Single substitutions in a nanobody designed against a bleomycin resistance protein

The target is the bleomycin resistance protein from Flavobacterium.

Target sequence: MITAVISKLPMRNRQVTLDFYTQLLGFRELGNAFYPYYLMLERDSHELHFFLHETLNPKENDGQLYLRTTAIDALYNEYLSKNTPIHPNGVLETKAWGQREFSLLDPDHNLLTFGQAI

Starting nanobody sequence, with both chains numbered sequentially rather than by an antibody scheme: QVQLVESGGGSVQAGGSLRLSCAASGNIFSRYQMGWFRQGPGKEREGVASIDRYGGNTYYTDSVKGRFTISQDNAKNTIYLQMNSLKPEDTAMYFCAGYRHIFGGLVLEEDVAYWGRGTQVTVSS

All structures and effects described here come from computation, not from experiment.

The first step makes Y114K in CDR3 of the starting design, where Tyr114 hydrogen-bonds to and rests against target Glu60. The variant scores above the start and becomes the reference, the best design so far, on which the next substitution is made. Lys114 forms a salt bridge with Glu60, and binder Tyr32 gains packing against the same residue. Charge pairing probably outweighs the loss of a backbone hydrogen bond from binder Val112 to target Lys59.

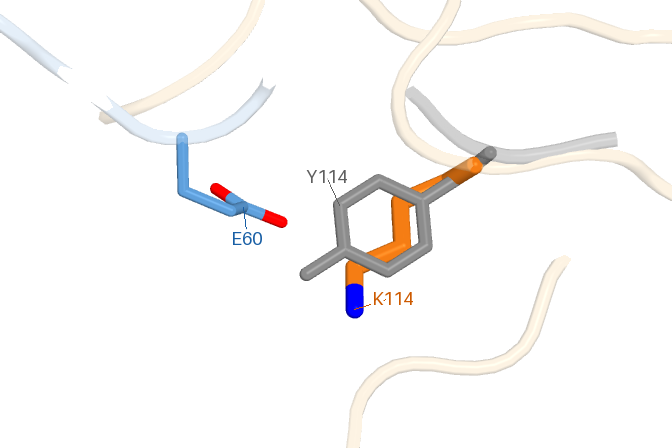
Y114K beside target Glu60, with the old side chain in gray, the new one in orange and target residues in blue. Dashes in these pictures mark polar contacts in a single prediction; the text follows the consensus of the predictions, so the two can differ.

A113Q replaces the neighboring CDR3 alanine, which lies against target Lys59. Computed binding drops sharply, and the reference is kept. The variant cannot be placed reliably on the target, so its contacts are unknown. A space that suits a methyl group may be too tight for glutamine.

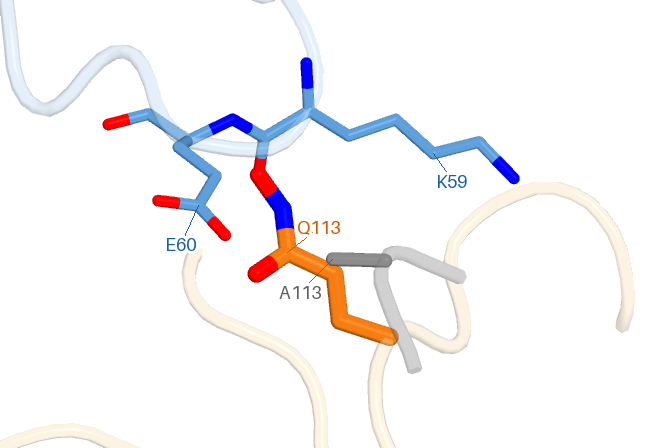
A113Q with target Lys59 and Glu60.

G105L adds a side chain to a CDR3 glycine that only grazes target Asn89. This design scores far below the reference and yields no dependable model of the complex. The flanking binder residues Gly104 and Leu106 hydrogen-bond to Asn89 through their backbones, and glycine may permit the loop shape this requires.

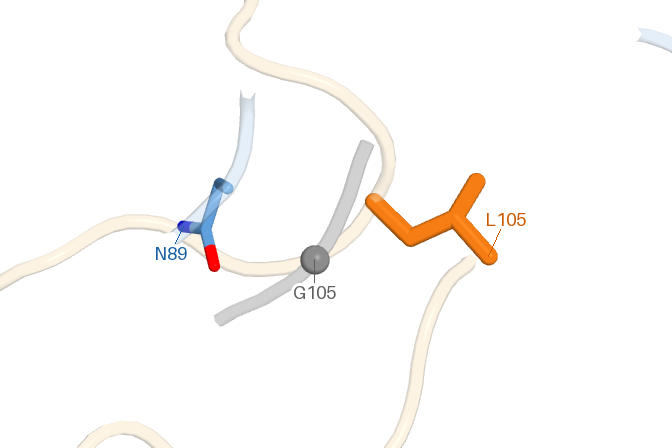
G105L with target Asn89.

H101E alters a CDR3 histidine that hydrogen-bonds to the backbones of target Asn61 and His109 and packs against Asp62, Leu105 and Leu111. The variant underperforms in silico and is set aside. Its binding mode is uncertain, but a carboxylate would plausibly be unwelcome beside Asp62 and the nonpolar leucines.

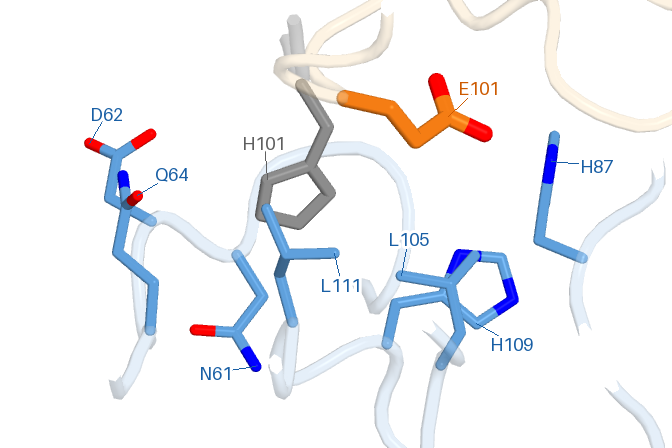
H101E with target Asn61, Asp62, Leu105, His109 and Leu111.

In F103L, the residue replaced is a CDR3 phenylalanine lying against target His87, Asn89, Leu105 and Leu111. Computed binding goes up, and the substitution is carried forward. Leu103 touches only His87 and Leu111, while binder His101 loses its hydrogen bond to Asn61 and its packing on Asp62. The contacts do not explain the gain, though leucine may fit this partly hydrophobic patch more comfortably than a rigid ring.

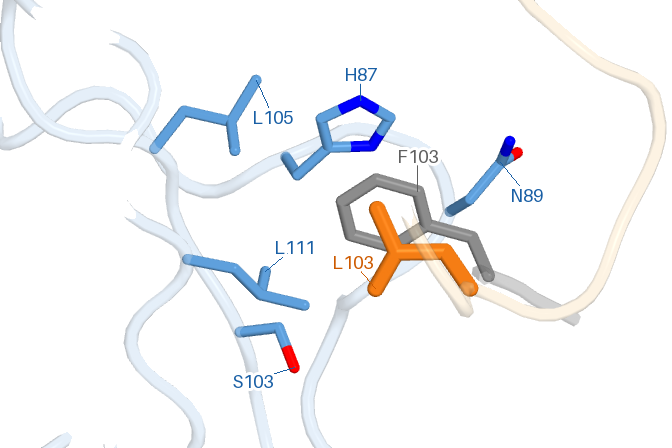
F103L with target His87, Asn89, Leu105 and Leu111.

H101K concerns the histidine that now packs against target Leu105 and His109 and hydrogen-bonds to the backbone of the latter. The variant outperforms the reference in silico and replaces it. Lys101 keeps the packing but makes its hydrogen bonds to the backbones of Pro58 and Asn61. Its long chain seems able to lie along the target surface while the amino group reaches backbone carbonyls.

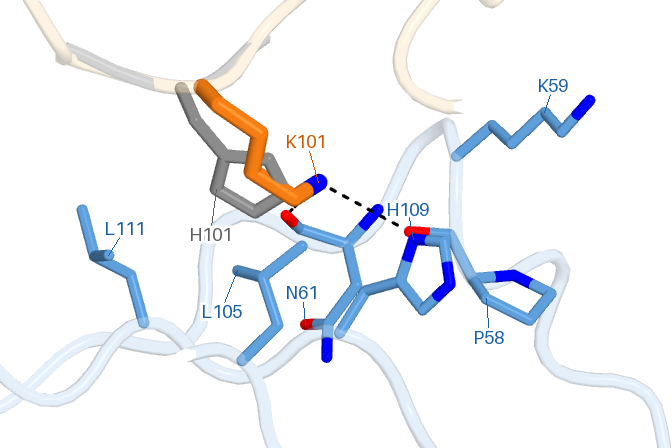
H101K with target Pro58, Asn61, Leu105 and His109.

L103W puts tryptophan in place of the binder leucine resting on target His87 and Leu111. The result scores well below the reference, so leucine stays. Trp103 additionally reaches Asn89 and Leu105, but binder Gly104 loses its backbone hydrogen bond to Asn89, and Lys101 trades its bond to Pro58 for one to His109. The large ring probably displaces the loop, at a cost that wider contact does not repay.

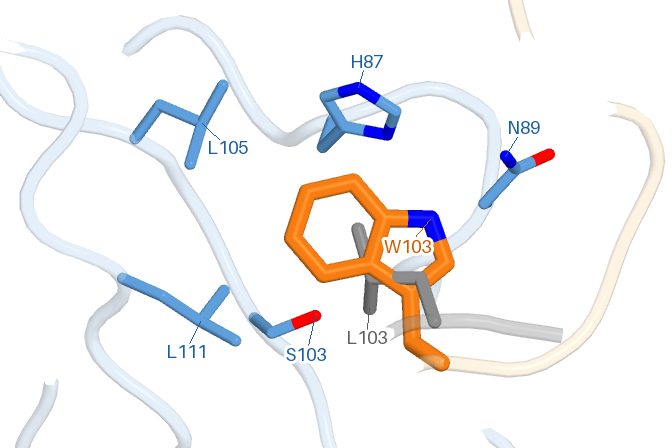
L103W with target His87, Asn89, Leu105 and Leu111.

K101L removes the binder lysine that bonds to the backbones of target Pro58 and Asn61 and lies against Leu105 and His109. Computed binding is essentially unchanged, and lysine is retained. Leu101 packs against target His87 and Leu111 instead, and binder Leu103 gains contact with target Asn89 and Ser103. Nonpolar packing appears to compensate for the lost hydrogen bonds, so a positive charge is not essential here.

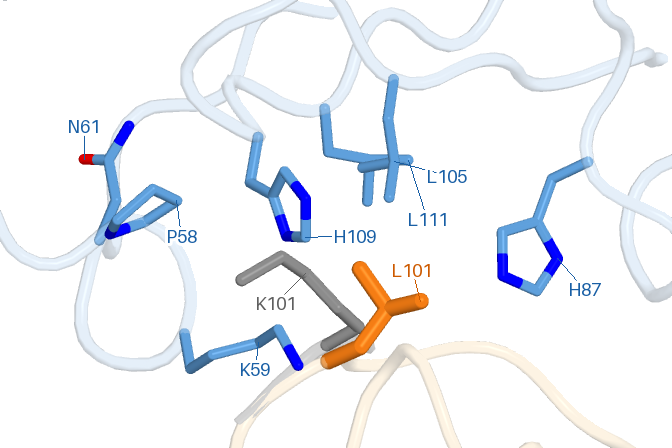
K101L with target Pro58, Asn61, His87, Leu105, His109 and Leu111.

A113G deletes the methyl group that the binder sets against target Lys59. The variant scores below the reference and is not kept. Gly113 hardly reaches Lys59 or Glu60, and it may also loosen the backbone. Together with the glutamine result, this suggests a snug site that needs a side chain, but a small one.

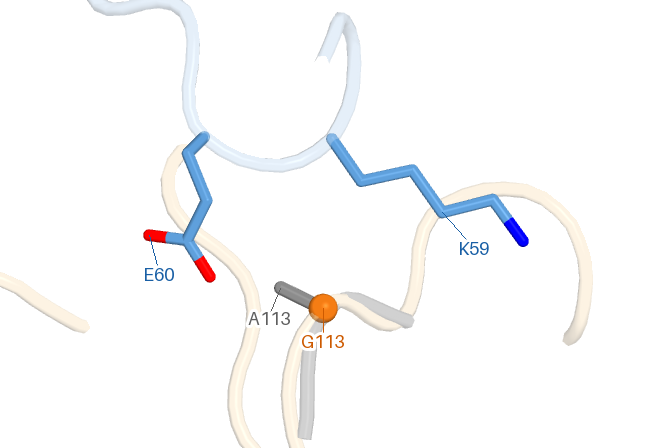
A113G with target Lys59 and Glu60.

R100L replaces a CDR3 arginine that forms salt bridges with target Glu60 and Asp62, while also packing against Glu60 and bonding to its backbone. The variant scores level with the reference, which remains in place. Leu100 keeps only the packing, and binder Lys101 loses its bond to Pro58. Binder Arg31, however, takes over the salt bridges and the backbone bond, which probably masks the loss of Arg100.

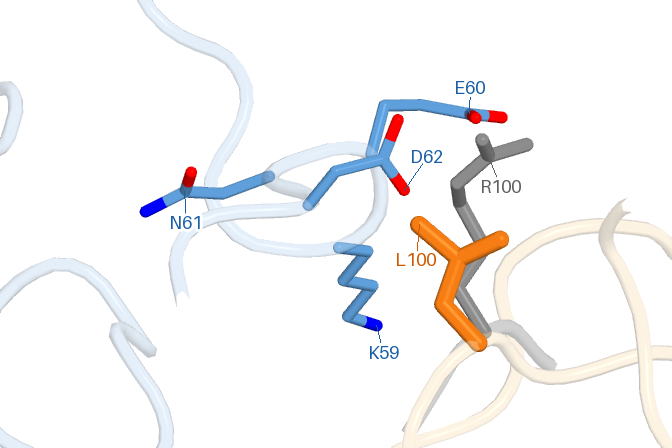
R100L with target Glu60 and Asp62.

L106S changes a CDR3 residue that hydrogen-bonds to target Asn89 through its backbone. Computed binding falls steeply, and the substitution is dropped. No trustworthy arrangement of the complex emerges. Serine could make the same backbone bond, so the contacts do not account for the result; the leucine side chain may help hold the loop in shape.

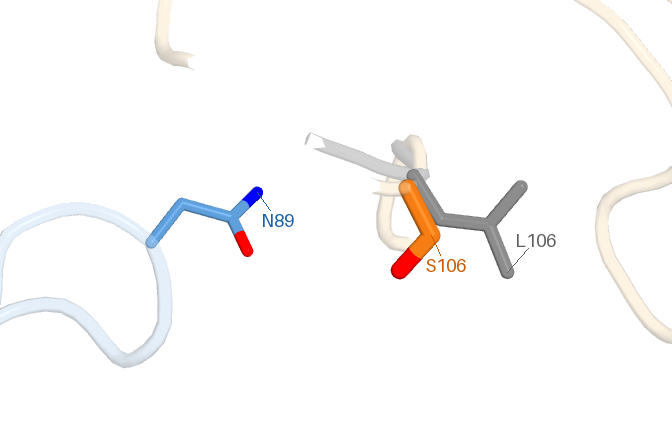
L106S with target Asn89.

V112Y enlarges a CDR3 valine that makes only marginal contact with target Lys59. The design underperforms by a wide margin in silico, and valine stays. Again the placement on the target is unreliable. The cause may lie within the nanobody, where a bulky ring could disturb the fold of CDR3.

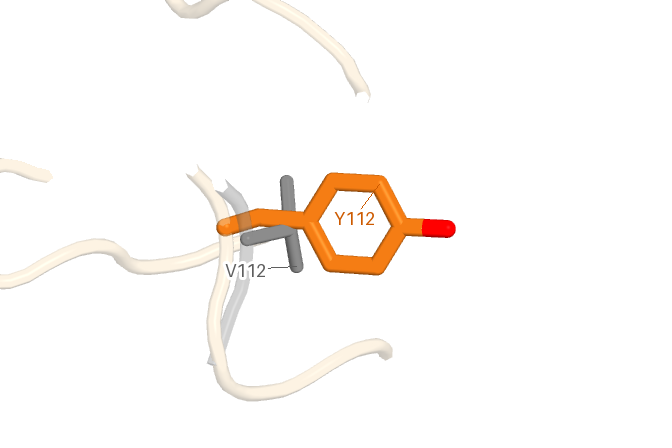
Close-up of V112Y, with no target residue near enough to be drawn.

L108Q introduces a polar group at a CDR3 leucine that rests on target His87 and Pro88. Computed binding barely moves, and the reference stands. Gln108 preserves this packing and hydrogen-bonds to Asn89, while binder Glu110 gains a backbone bond to Lys59. The added bonds may do little more than repay the cost of taking polar groups out of water.

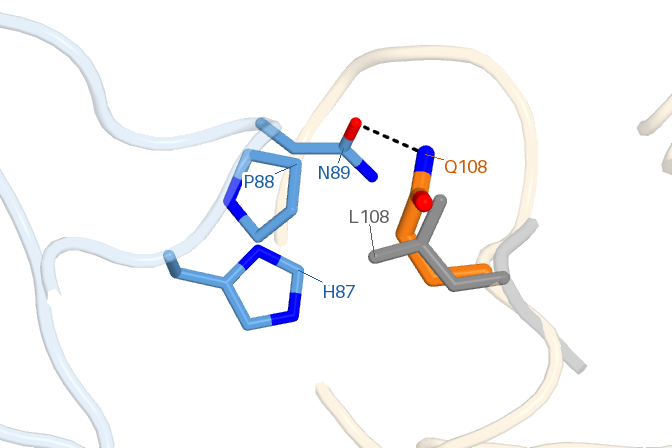
L108Q with target His87, Pro88 and Asn89.

L108S exchanges the same leucine, lying on target His87 and Pro88, for serine. This variant scores far below the reference and is discarded. Ser108 makes no persistent contact with the target. Since glutamine is tolerated, the likely problem is too little side chain to cover this surface, rather than polarity alone.

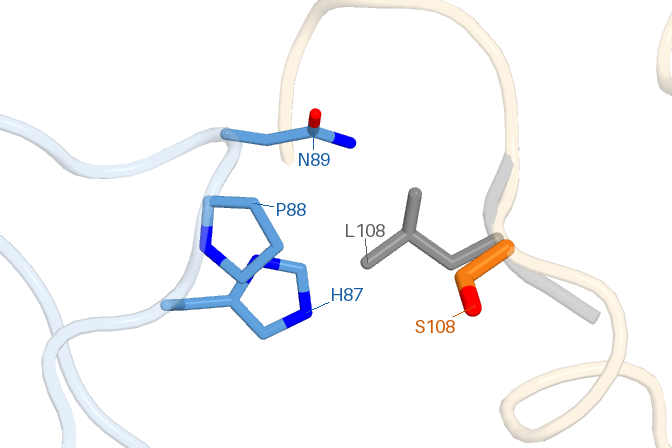
L108S with target His87, Pro88 and Asn89.

With L108V, the leucine against target His87 and Pro88 gives way to a shorter branched residue. The variant performs about as well as the reference in silico and is not adopted. Val108 no longer reaches His87 but still packs against Pro88. All the residues tolerated here touch this proline, suggesting that it is the contact that matters.

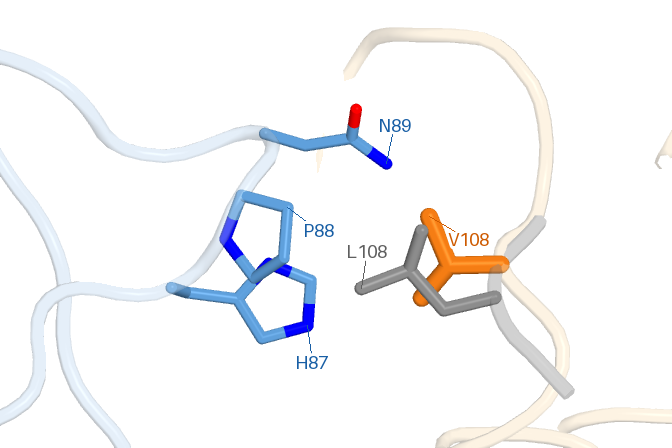
L108V with target His87, Pro88 and Asn89.

Y99R replaces a CDR3 tyrosine that has no lasting contact with the target. Computed binding rises, making this variant the new reference. Arg99 hydrogen-bonds to target Asn89. In addition, binder Leu103 now packs against Asn89, and Lys101 gains a bond to the backbone of His109. The long, flexible donor probably helps both directly and by settling the rest of the loop.

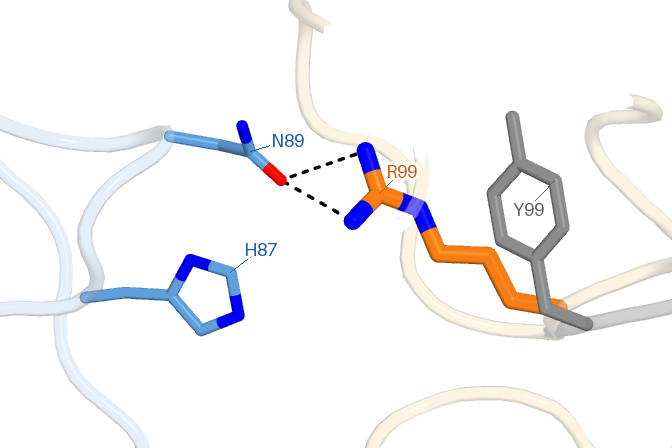
Y99R with target His87 and Asn89.

L103V shortens the binder leucine, which now touches target His87, Asn89 and Leu111. The design scores below the reference, and leucine is kept. Val103 loses contact with His87, and binder Lys101 loses its bond to His109. Valine seems too short for the site, while the aromatic residues tried earlier seem too large.

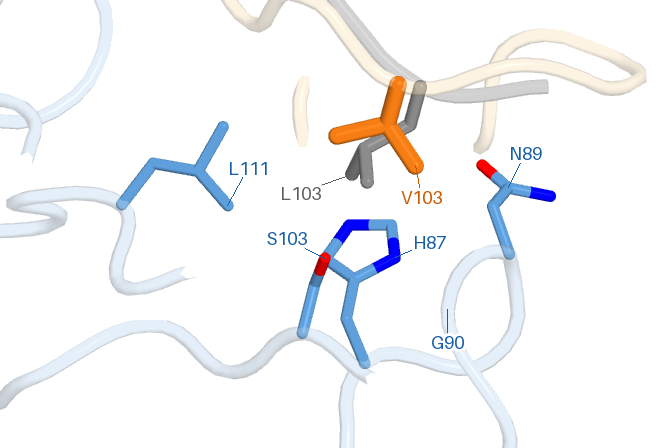
L103V with target His87, Asn89 and Leu111.

R100Y places tyrosine where the binder arginine packs against target Glu60 and forms salt bridges with Glu60 and Asp62. Computed binding goes down, leaving the reference unchanged. Tyr100 lies against both acidic residues without pairing their charges. Binder Ile102 gains contact with target Gln64, but Tyr32 loses its hold on Glu60 and Lys101 its bond to His109. Unlike with leucine, Arg31 does not step in, which may explain the different outcome.

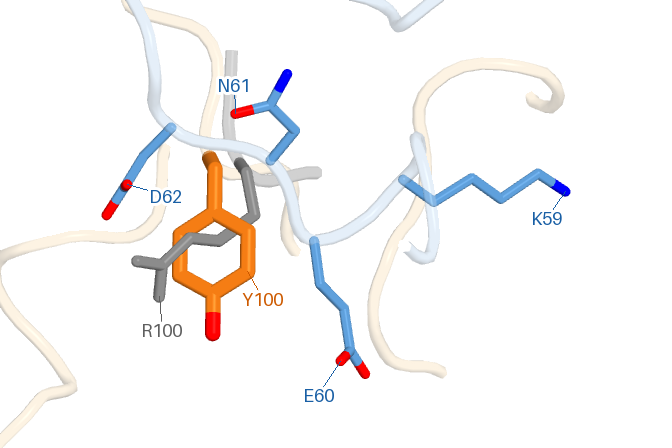
R100Y with target Glu60 and Asp62.

The best design overall carries Y99R, H101K, F103L and Y114K. It scores far above the starting nanobody, although its predicted interface is only moderately confident.

Final nanobody sequence: QVQLVESGGGSVQAGGSLRLSCAASGNIFSRYQMGWFRQGPGKEREGVASIDRYGGNTYYTDSVKGRFTISQDNAKNTIYLQMNSLKPEDTAMYFCAGRRKILGGLVLEEDVAKWGRGTQVTVSS

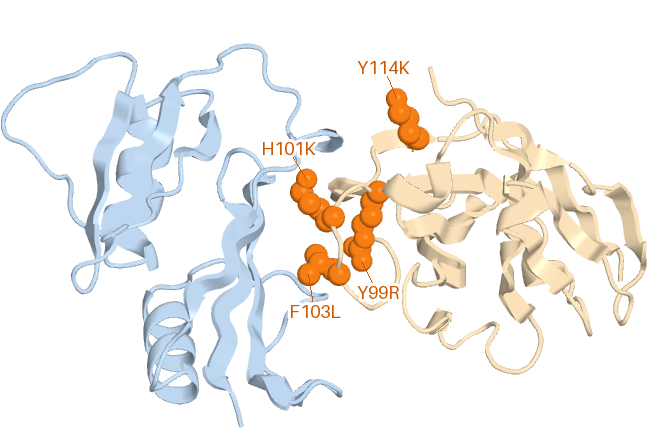
The whole final complex, with the target in pale blue, the nanobody in pale orange and the side chains that differ from the start as orange spheres.

The predictions favor a binder that meets the acidic target residues Glu60 and Asp62 with positive charge, supplied here by Arg100 and Lys114 and supported by a hydrogen bond from Tyr32. Binder position 101 suits either lysine, which reaches the target backbone, or leucine, which packs on the adjoining nonpolar surface. Around target His87, Pro88, Asn89 and Leu111, they favor leucine at binder position 103, a side chain that covers Pro88 at 108, and a long hydrogen-bond donor at 99. The backbone bonds from binder Gly104 and Leu106 to Asn89, and the bond from binder Asp111 to His87, complete this side of the interface.

The predictions also favor keeping binder Gly105, Leu106, Val112 and Ala113, even though they touch the target lightly or only through the backbone. On the binder, they argue against glutamate at 101, tyrosine at 100, aromatic residues or valine at 103, serine at 106 or 108, added bulk at 105, 112 or 113, and glycine at 113.